Designing a minibinder against Helicobacter pylori 16S rRNA (uracil(1498)-N(3))-methyltransferase

Target sequence: MASKKTHLILSVIEIKSVEKILPFLNQLGVSKLSLFYADFSQRNEKIDSTKLERFQKILIHSCEQCGRSALMELEVFSNTKEVLKAYPKASVLDFKGETLPASVGFEKGVIIGPEGGFSEPERECFKEREIYRIPLDMVLKSESACVFVASIAQI

Starting binder sequence: DDELLERLARAVEERNGQEAVGVAVELLRKTSTYDAAFVAFFAASLALLFDDDDDDDDDEFEEQFERRAKRLR

Modelled complex:
């Protein structure tokens, strides 16, 4: 049987942080990474076609090194509402959620917010969604949360 | 088991992120538990995300890695 697909939906953070985790998300079997500008995402560095080409080159190099044959899909959304329209069943990672389940492949997507969290209007848009938390007593950077979700998706 | 955990600890000490993730994936395939997922996560984080200027935050990650790896034993 084919393994379950993992879909991460990450709010835009520093570009160098995204580049740092891409090879490792690739090795952990992430099938799609969607990026979006949450209300509190940084806007100092825009993800344009040049940045996406660079991400793609990083992923191709990672596949060559680790032997993975299928490329991770990349996409970018302008805001949170467009993400929610595209992925109506995606869950949301939030401090006050239920413990993130180990057995879910996250094919419907897991939305990960910026370090500043989500705005009040955004949280209202999430009210009907499954809300999960990472069961750690420490605050994680968004890129660390991505690595954690990818790791438990392998269970 | 013990061999995988020893390999993982070496990869973390050497900050060899590619090796750490590869061994972590092997560990997860053999032991599909939250403890294994935490060990994989802390090892990957230590090997990848704290590469240049260490600060006191990685001490907490090292403690969590050691404690949970011992629990898997």
């Amino acid at each position: 049987m084919a393994s379950k697909k993992t879909h991460l939906i990450l709010s835009v953070i520093e570009i160098k942080s995204v580049e740092k985790i891409l090879p490792f998300l690739n090795q952990l079997g992430v099938s799609k990474l969607s990026l979006f500008y949450a209300d509190f995402s940084q806007r100092n560095e825009k993800i344009d076609s040049t940045k996406l080409e660079r991400f793609q080159k990083i992923l191709i190099h990672s596949c060559e090194q680790c032997g993975r044959s299928a490329l991770m899909e990349l996409e970018v959304f302008s805001n949170t509402k467009e993400v929610l329209k595209a992925y109506p069943k995606a869950s949301v990672l939030d401090f006050k959620g239920e413990t993130l389940p180990a057995s879910v492949g996250f094919e419907k997507g897991v939305i990960i917010g910026p370090e500043g969290g989500f705005s009040e209007p955004e949280r209202e848009c999430f009210k009907e969604r499954e809300i999960y938390r990472i069961p750690l007593d420490m605050v994680l950077k968004s890129e660390s949360a991505c690595v954690f979700v990818a790791s438990i998706a392998q269970i | 088991d013990d061999e995988l955990l020893e390999r993982l600890a070496r990869a973390v000490e050497e900050r060899n992120g590619q090796e750490a993730v590869g061994v972590a994936v092997e560990l997860l395939r053999k032991t599909s538990t939250y403890d294994a997922a935490f060990v994989a996560f802390f090892a990957a984080s230590l090997a990848l995300l704290f590469d240049d200027d260490d600060d006191d935050d990685d001490d907490e990650f090292e403690e969590q890695f050691e404690r949970r790896a011992k629990r898997l034993r």

Every structure and binding effect described here is a computed prediction, not a measurement.

Round 1. What happens when binder Ala37, in helix 3, changes to Met? Result: The edit is predicted to diminish binding. Alanine sits against target Ile152 and Ile155, whereas the methionine design cannot be placed reliably. The longer side chain may fit poorly in this arrangement.

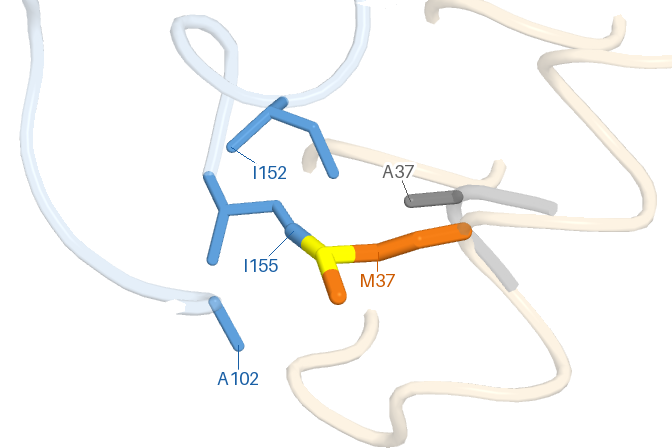
Ala37 to Met near target Ile152 and Ile155, with the old side chain gray, the new one orange and target residues blue. Here and below, any dashes link polar atoms that lie close in one sampled model; the text goes by what most predictions agree on, which may be fewer bonds.

Round 2. What about Tyr34 to Met, also in helix 3? Result: Predicted binding is about the same, so the starting design stays. Methionine keeps the contact with target Ala102 but loses Ile152 and a hydrogen bond to the Leu100 backbone, suggesting that both are dispensable.

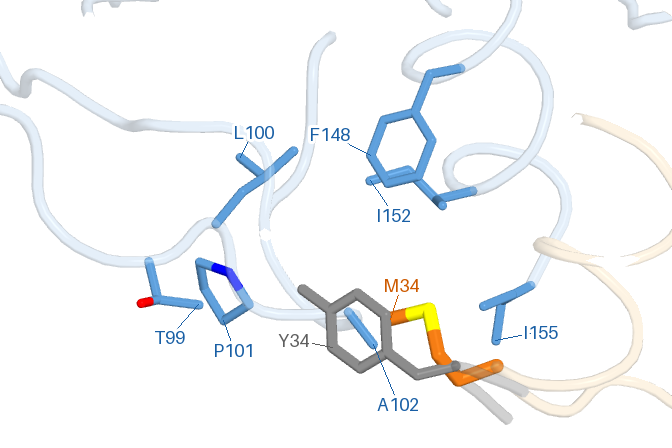
Tyr34 to Met near target Leu100, Ala102 and Ile152.

Round 3. How do Leu28 to Phe in helix 2, with Ala37 to Leu and Leu48 to Met in helix 3, fare? Result: They are expected to hurt. The original residues touch target Ser151 and Gln154, Ile152 and Ile155, and Phe24, respectively. No dependable complex emerges, and the cause cannot be isolated.

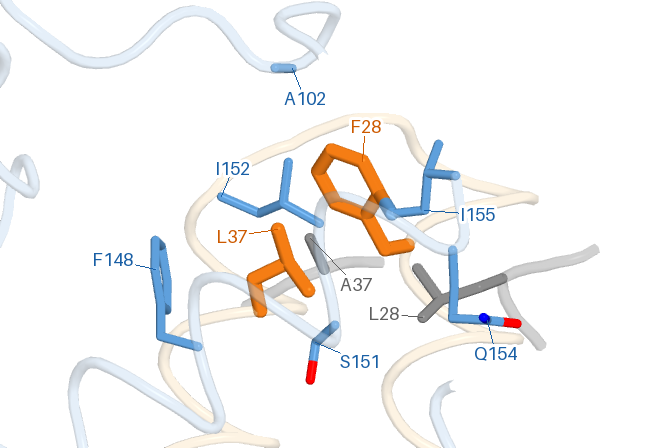
Ala37 to Leu and Leu28 to Phe near target Ser151, Ile152, Gln154 and Ile155.

Round 4. What follows from Val21 to Lys, in helix 2, with Tyr34 to Leu? Result: The pair is predicted to diminish binding. Val21 lies against target Phe24 and Gln27, and Tyr34 against Ala102 and Ile152. The edited binder's placement is uncertain, leaving no new contacts to explain the loss.

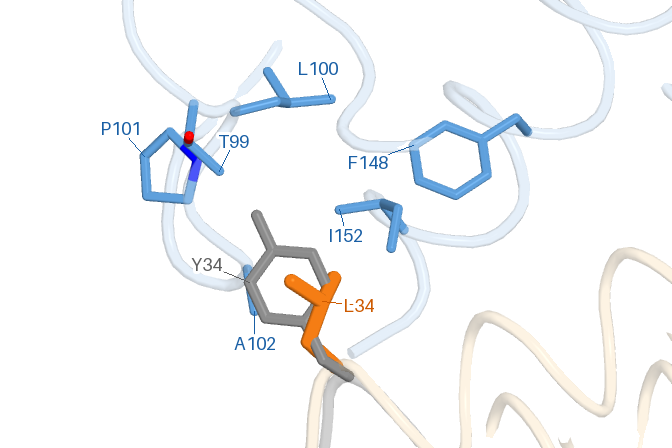
Tyr34 to Leu near target Leu100, Ala102 and Ile152.

Round 5. What do Gln18 to Gly and Leu28 to Tyr do in helix 2? Result: Expect them to hurt. Gln18 only grazes target Gln27 and Gln65, and the new design has no trustworthy placement. Glycine may loosen the helix, or a ring at 28 may crowd target Ser151 and Gln154.

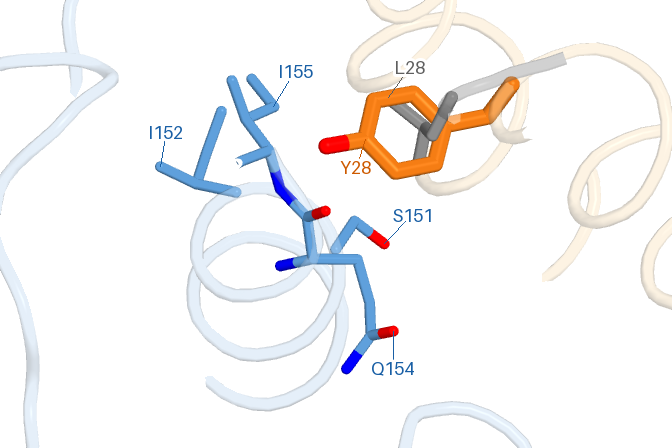
Leu28 to Tyr near target Ser151 and Gln154.

Round 6. How about Leu28 to Ile with Leu49 to Gln, in helix 3? Result: Together they are predicted to boost binding, and become the running best. Ile28 keeps target Gln154 and trades Ser151 for Ile155, while Gln49 lets go of target Lys20. The binder's Gln18 backbone gains a hydrogen bond to target Gln27, and Tyr34 loses its bond to Leu100. Branched isoleucine may fit better, though either edit could be responsible.

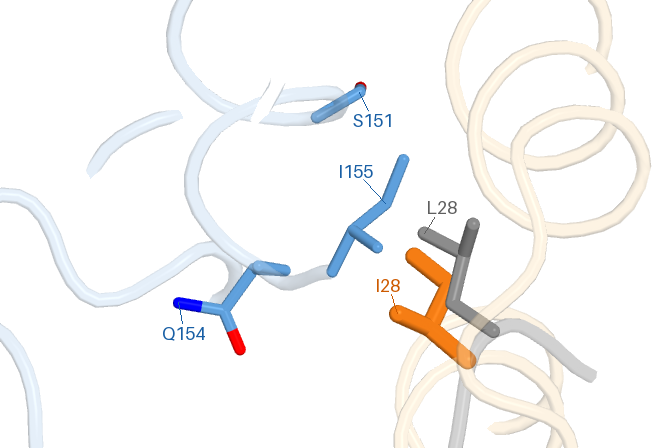
Leu28 to Ile near target Ser151, Gln154 and Ile155.

Round 7. What is the effect of Ser45 to Met, in helix 3? Result: This edit is expected to help and is carried forward. Serine makes no lasting contact, but methionine reaches target Ser144 and Val147. Filling that space with a flexible, nonpolar chain probably outweighs the contacts lost with target Met138 and Ile21.

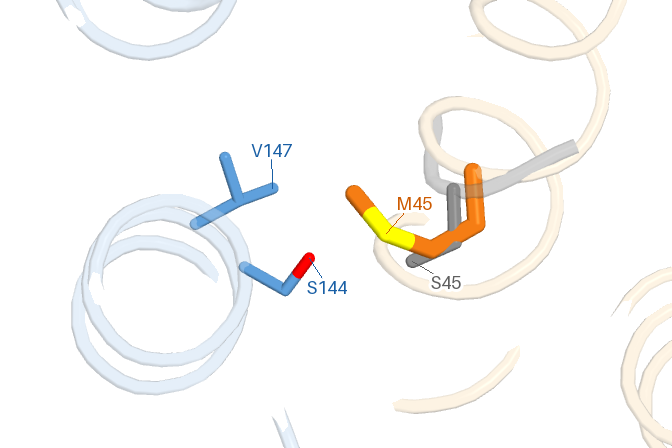
Ser45 to Met near target Ser144 and Val147.

Round 8. What comes of Gly17 to Asn in helix 2 with Asp55 to Gly in a loop? Result: The prediction is diminished binding. Asn17 meets target Phe24, which glycine only brushes, and position 55 stays clear of the target. Hydrogen bonds even appear elsewhere, so the contacts do not explain the loss.

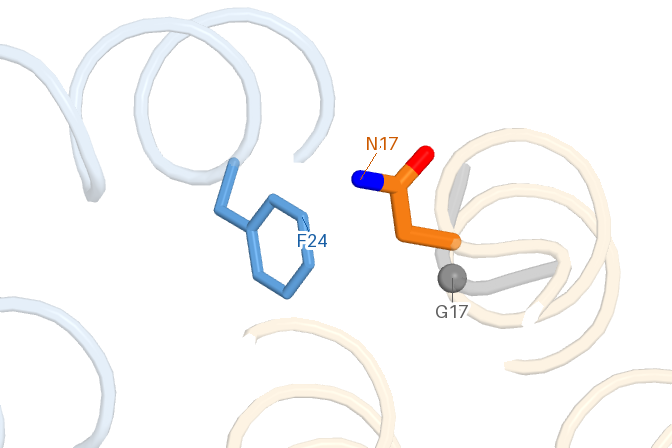
Gly17 to Asn near target Phe24.

Round 9. How do Val25 to Ala, in helix 2, and Ala37 to Lys fare? Result: A boost in binding is predicted, making this the running best. The binder shifts, and Ala25 settles against target Phe24 and Gln27. Lys37 exchanges alanine's nonpolar contacts for a hydrogen bond to the target Ser151 backbone. Binder Ala24 gains target Phe24, and Ile28 gains target Leu28 and Ser151, while Val21 loses some contacts. A smaller residue at 25 may let helix 2 nestle closer, but the credit belongs to the pair.

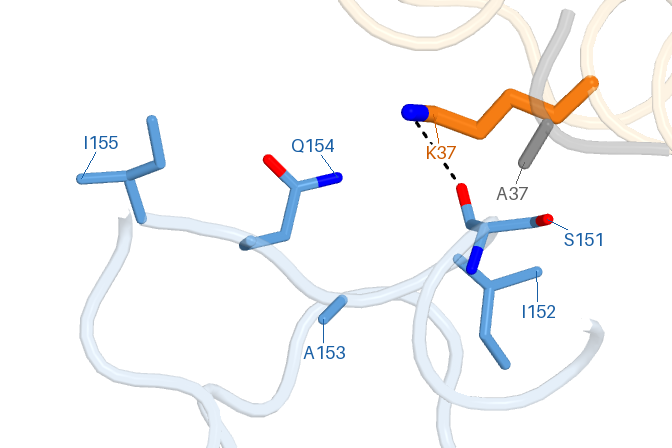
Ala37 to Lys near target Ser151, Ile152 and Ile155.

Round 10. What about Asp54 to Asn in the loop with Phe61 to Tyr in helix 4? Result: These are expected to hurt. Position 54 remains out of contact. Tyr61 keeps target Met138 and adds a hydrogen bond to Ser144, while Tyr34 loses one to the Ala102 backbone. The new bond may not repay the cost of taking a hydroxyl out of water.

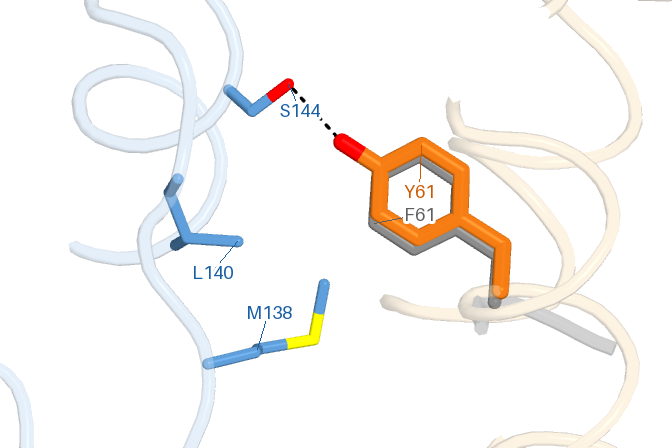
Phe61 to Tyr near target Met138 and Ser144.

Round 11. What does Tyr34 to Leu do alone? Result: Little change in binding is predicted, and the running best stands. Leucine still touches target Ala102, without tyrosine's hydrogen bond to that backbone or its contact with Ile152. As in round 2, a nonpolar side chain seems sufficient.

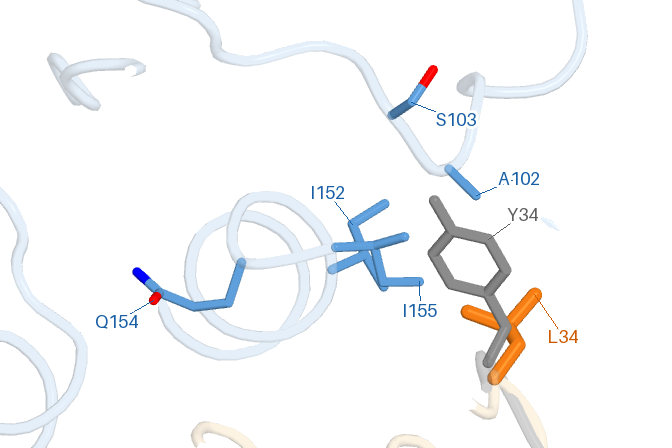
Tyr34 to Leu near target Ala102 and Ile152.

Round 12. What happens with Leu48 to Pro? Result: Binding is predicted to diminish sharply. Leucine now only skims target Lys20, yet the proline design has no reliable placement. Proline lacks the backbone NH that a helix uses for hydrogen bonding, so it probably distorts helix 3.

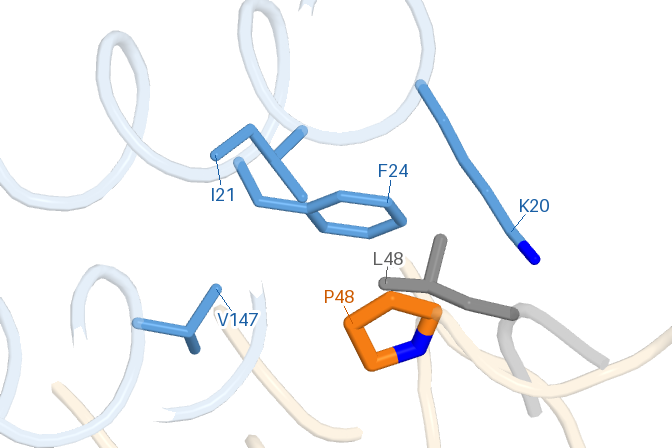
Leu48 to Pro near target Lys20, Ile21 and Phe24.

Round 13. How do Glu13 to Arg in helix 1, with Asp57 to Glu and Arg68 to Ala in helix 4, fare? Result: The trio is expected to hurt. Glu57 reaches target Lys141 and hydrogen-bonds to its backbone, Ala68 gives up a faint contact with target Leu136, and position 13 stays unengaged. Binder Phe42 loses target Met138 as Phe61 gains Leu140. These exchanges offer no clear explanation.

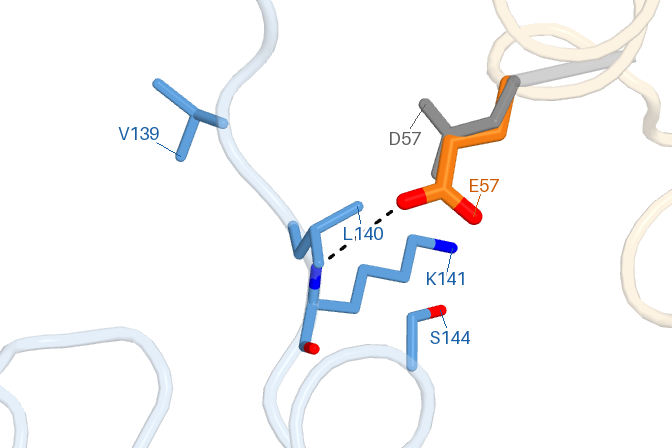
Asp57 to Glu near target Lys141.

Round 14. What follows from Ala24 to Gly in helix 2, Lys37 to Arg, and Asp52 to Met in the loop? Result: They are predicted to diminish binding greatly. Gly24 loses target Phe24, and Met52 forfeits a salt bridge with target Lys20. Arg37 hydrogen-bonds to the target Ile152 backbone instead of Ser151. The binder shifts and Ala25 and Ile28 shed contacts, suggesting that helix 2 is unseated.

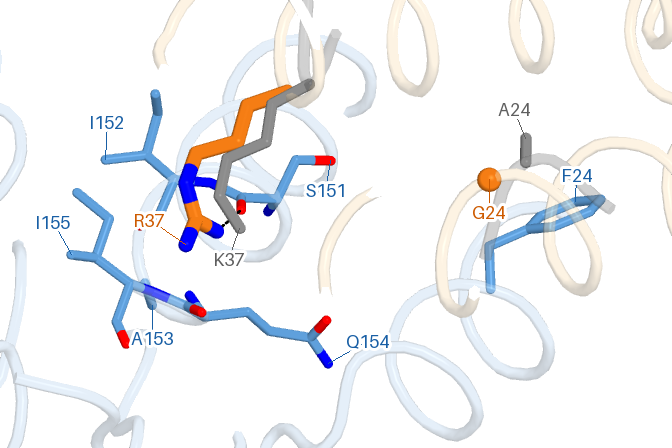
Lys37 to Arg and Ala24 to Gly near target Phe24, Ser151 and Ile152.

Round 15. What about Arg29 to His, in helix 2, with Arg68 to Lys? Result: This is expected to hurt badly. His29 keeps arginine's hydrogen bond to the target Gln27 backbone, loses Met1, and gains Leu28 and a bond to Gln154. Lys68 leaves target Leu136. The contacts do not account for so large a drop.

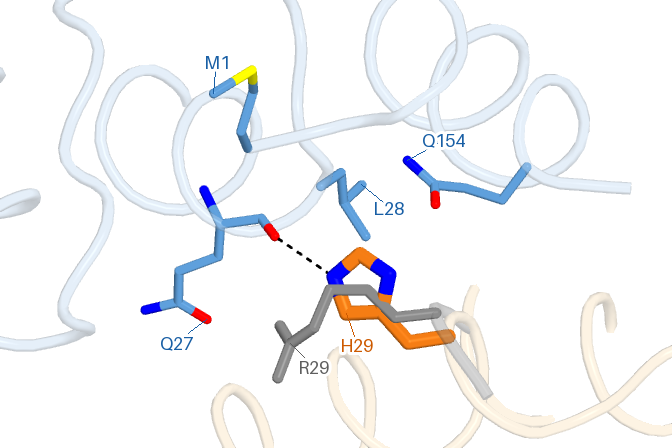
Arg29 to His near target Met1, Gln27, Leu28 and Gln154.

Round 16. What do Lys37 to Arg and Phe41 to Ser do in helix 3? Result: Much diminished binding is predicted. Phe41 covers target Leu140, Val147 and Phe148, of which serine keeps only Phe148. Both new residues hydrogen-bond to the target Ile152 backbone, and binder Ala24 and Ala25 lose target Phe24. Polar bonds seem a poor substitute for the ring, though Arg37 may share the blame.

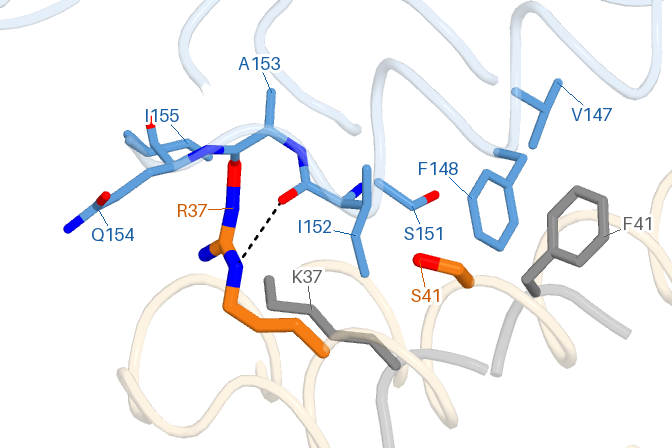
Phe41 to Ser and Lys37 to Arg near target Val147, Phe148 and Ile152.

Round 17. How about Phe38 to Val in helix 3 with Gln64 to Val in helix 4? Result: Predicted binding holds roughly steady, and neither edit is kept. Val38 only grazes target Leu136 and Phe148, where the ring rested, and Val64 loses a light touch on target Met138. Gains elsewhere, including a salt bridge from binder Asp57 to target Lys141, may compensate.

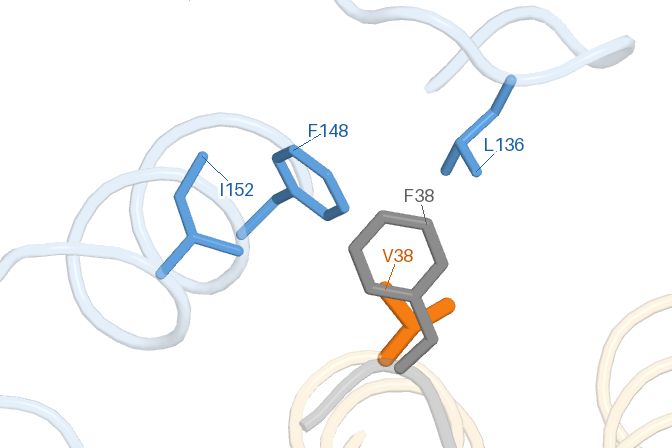
Phe38 to Val near target Leu136 and Phe148.

Round 18. What comes of Phe38 to Tyr with Phe41 to His? Result: Expect this to hurt severely. Both phenylalanines lie on the greasy patch around target Phe148, and the edited binder cannot be positioned with confidence. More polar rings probably suit this surface poorly.

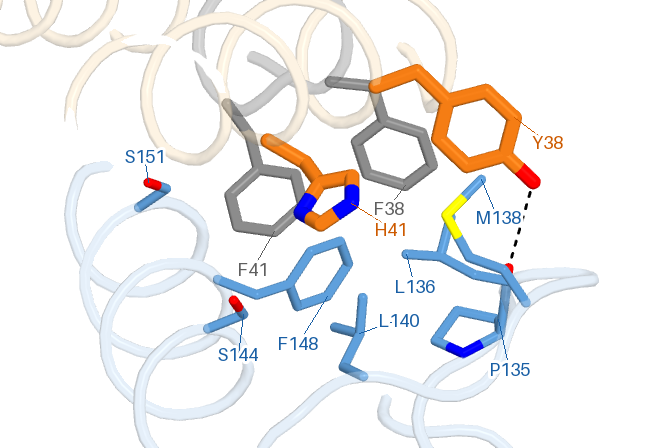
Phe41 to His and Phe38 to Tyr near target Leu136, Leu140 and Phe148.

Round 19. How do Val21 to Lys, Phe38 to Ile and Leu48 to Phe fare? Result: The combination is predicted to boost binding and becomes the running best. Phe48 spreads across target Lys20, Ile21 and Phe24, where leucine hardly reached Lys20. Lys21 retains target Phe24, and Ile38 keeps target Phe148 but loses Leu136. Binder Tyr34 and Lys37 lose their hydrogen bonds to the target backbone. The broader coverage by Phe48 is a plausible cause, but is not tested alone.

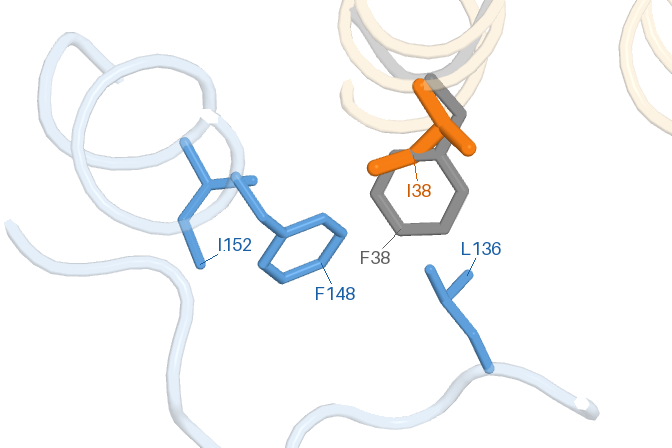
Phe38 to Ile near target Leu136 and Phe148.

The overall best combines the edits of rounds 6, 7, 9 and 19. It has a confidently modelled interface and is predicted to bind far better than the start.

Final binder sequence: DDELLERLARAVEERNGQEAKGVAAELIRKTSTYDAKIVAFFAAMLAFQFDDDDDDDDDEFEEQFERRAKRLR

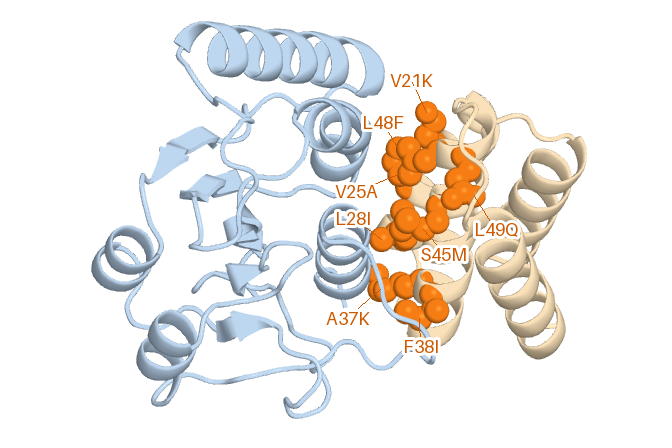
The final complex, with the target pale blue, the binder pale orange and side chains that differ from the start as orange spheres.

What does this target want from a binder? The predictions favor a largely nonpolar face on helix 3: Phe41 over target Leu140, Val147 and Phe148, Met45 against Ser144 and Val147, and Phe48 across Lys20, Ile21 and Phe24. Binder Phe42 and Phe61 cover target Met138. Positions 34 and 38 appear to need no aromatic ring, accepting other nonpolar side chains.

On helix 2, the favored design sets small alanines at 24 and 25 against target Phe24, with Ile28 alongside. It also has Arg29 bonded to the target Gln27 backbone, Lys37 against target Ile155, and Asp52 paired with target Lys20. Most of these preferences rest on combined edits.

The predictions argue against proline at 48 and, less directly, polar residues at 41, rings at 28, glycine in helix 2, and arginine or long nonpolar chains at 37. Added hydrogen bonds often accompany weaker predicted binding, so well-fitted nonpolar contact looks the better guide.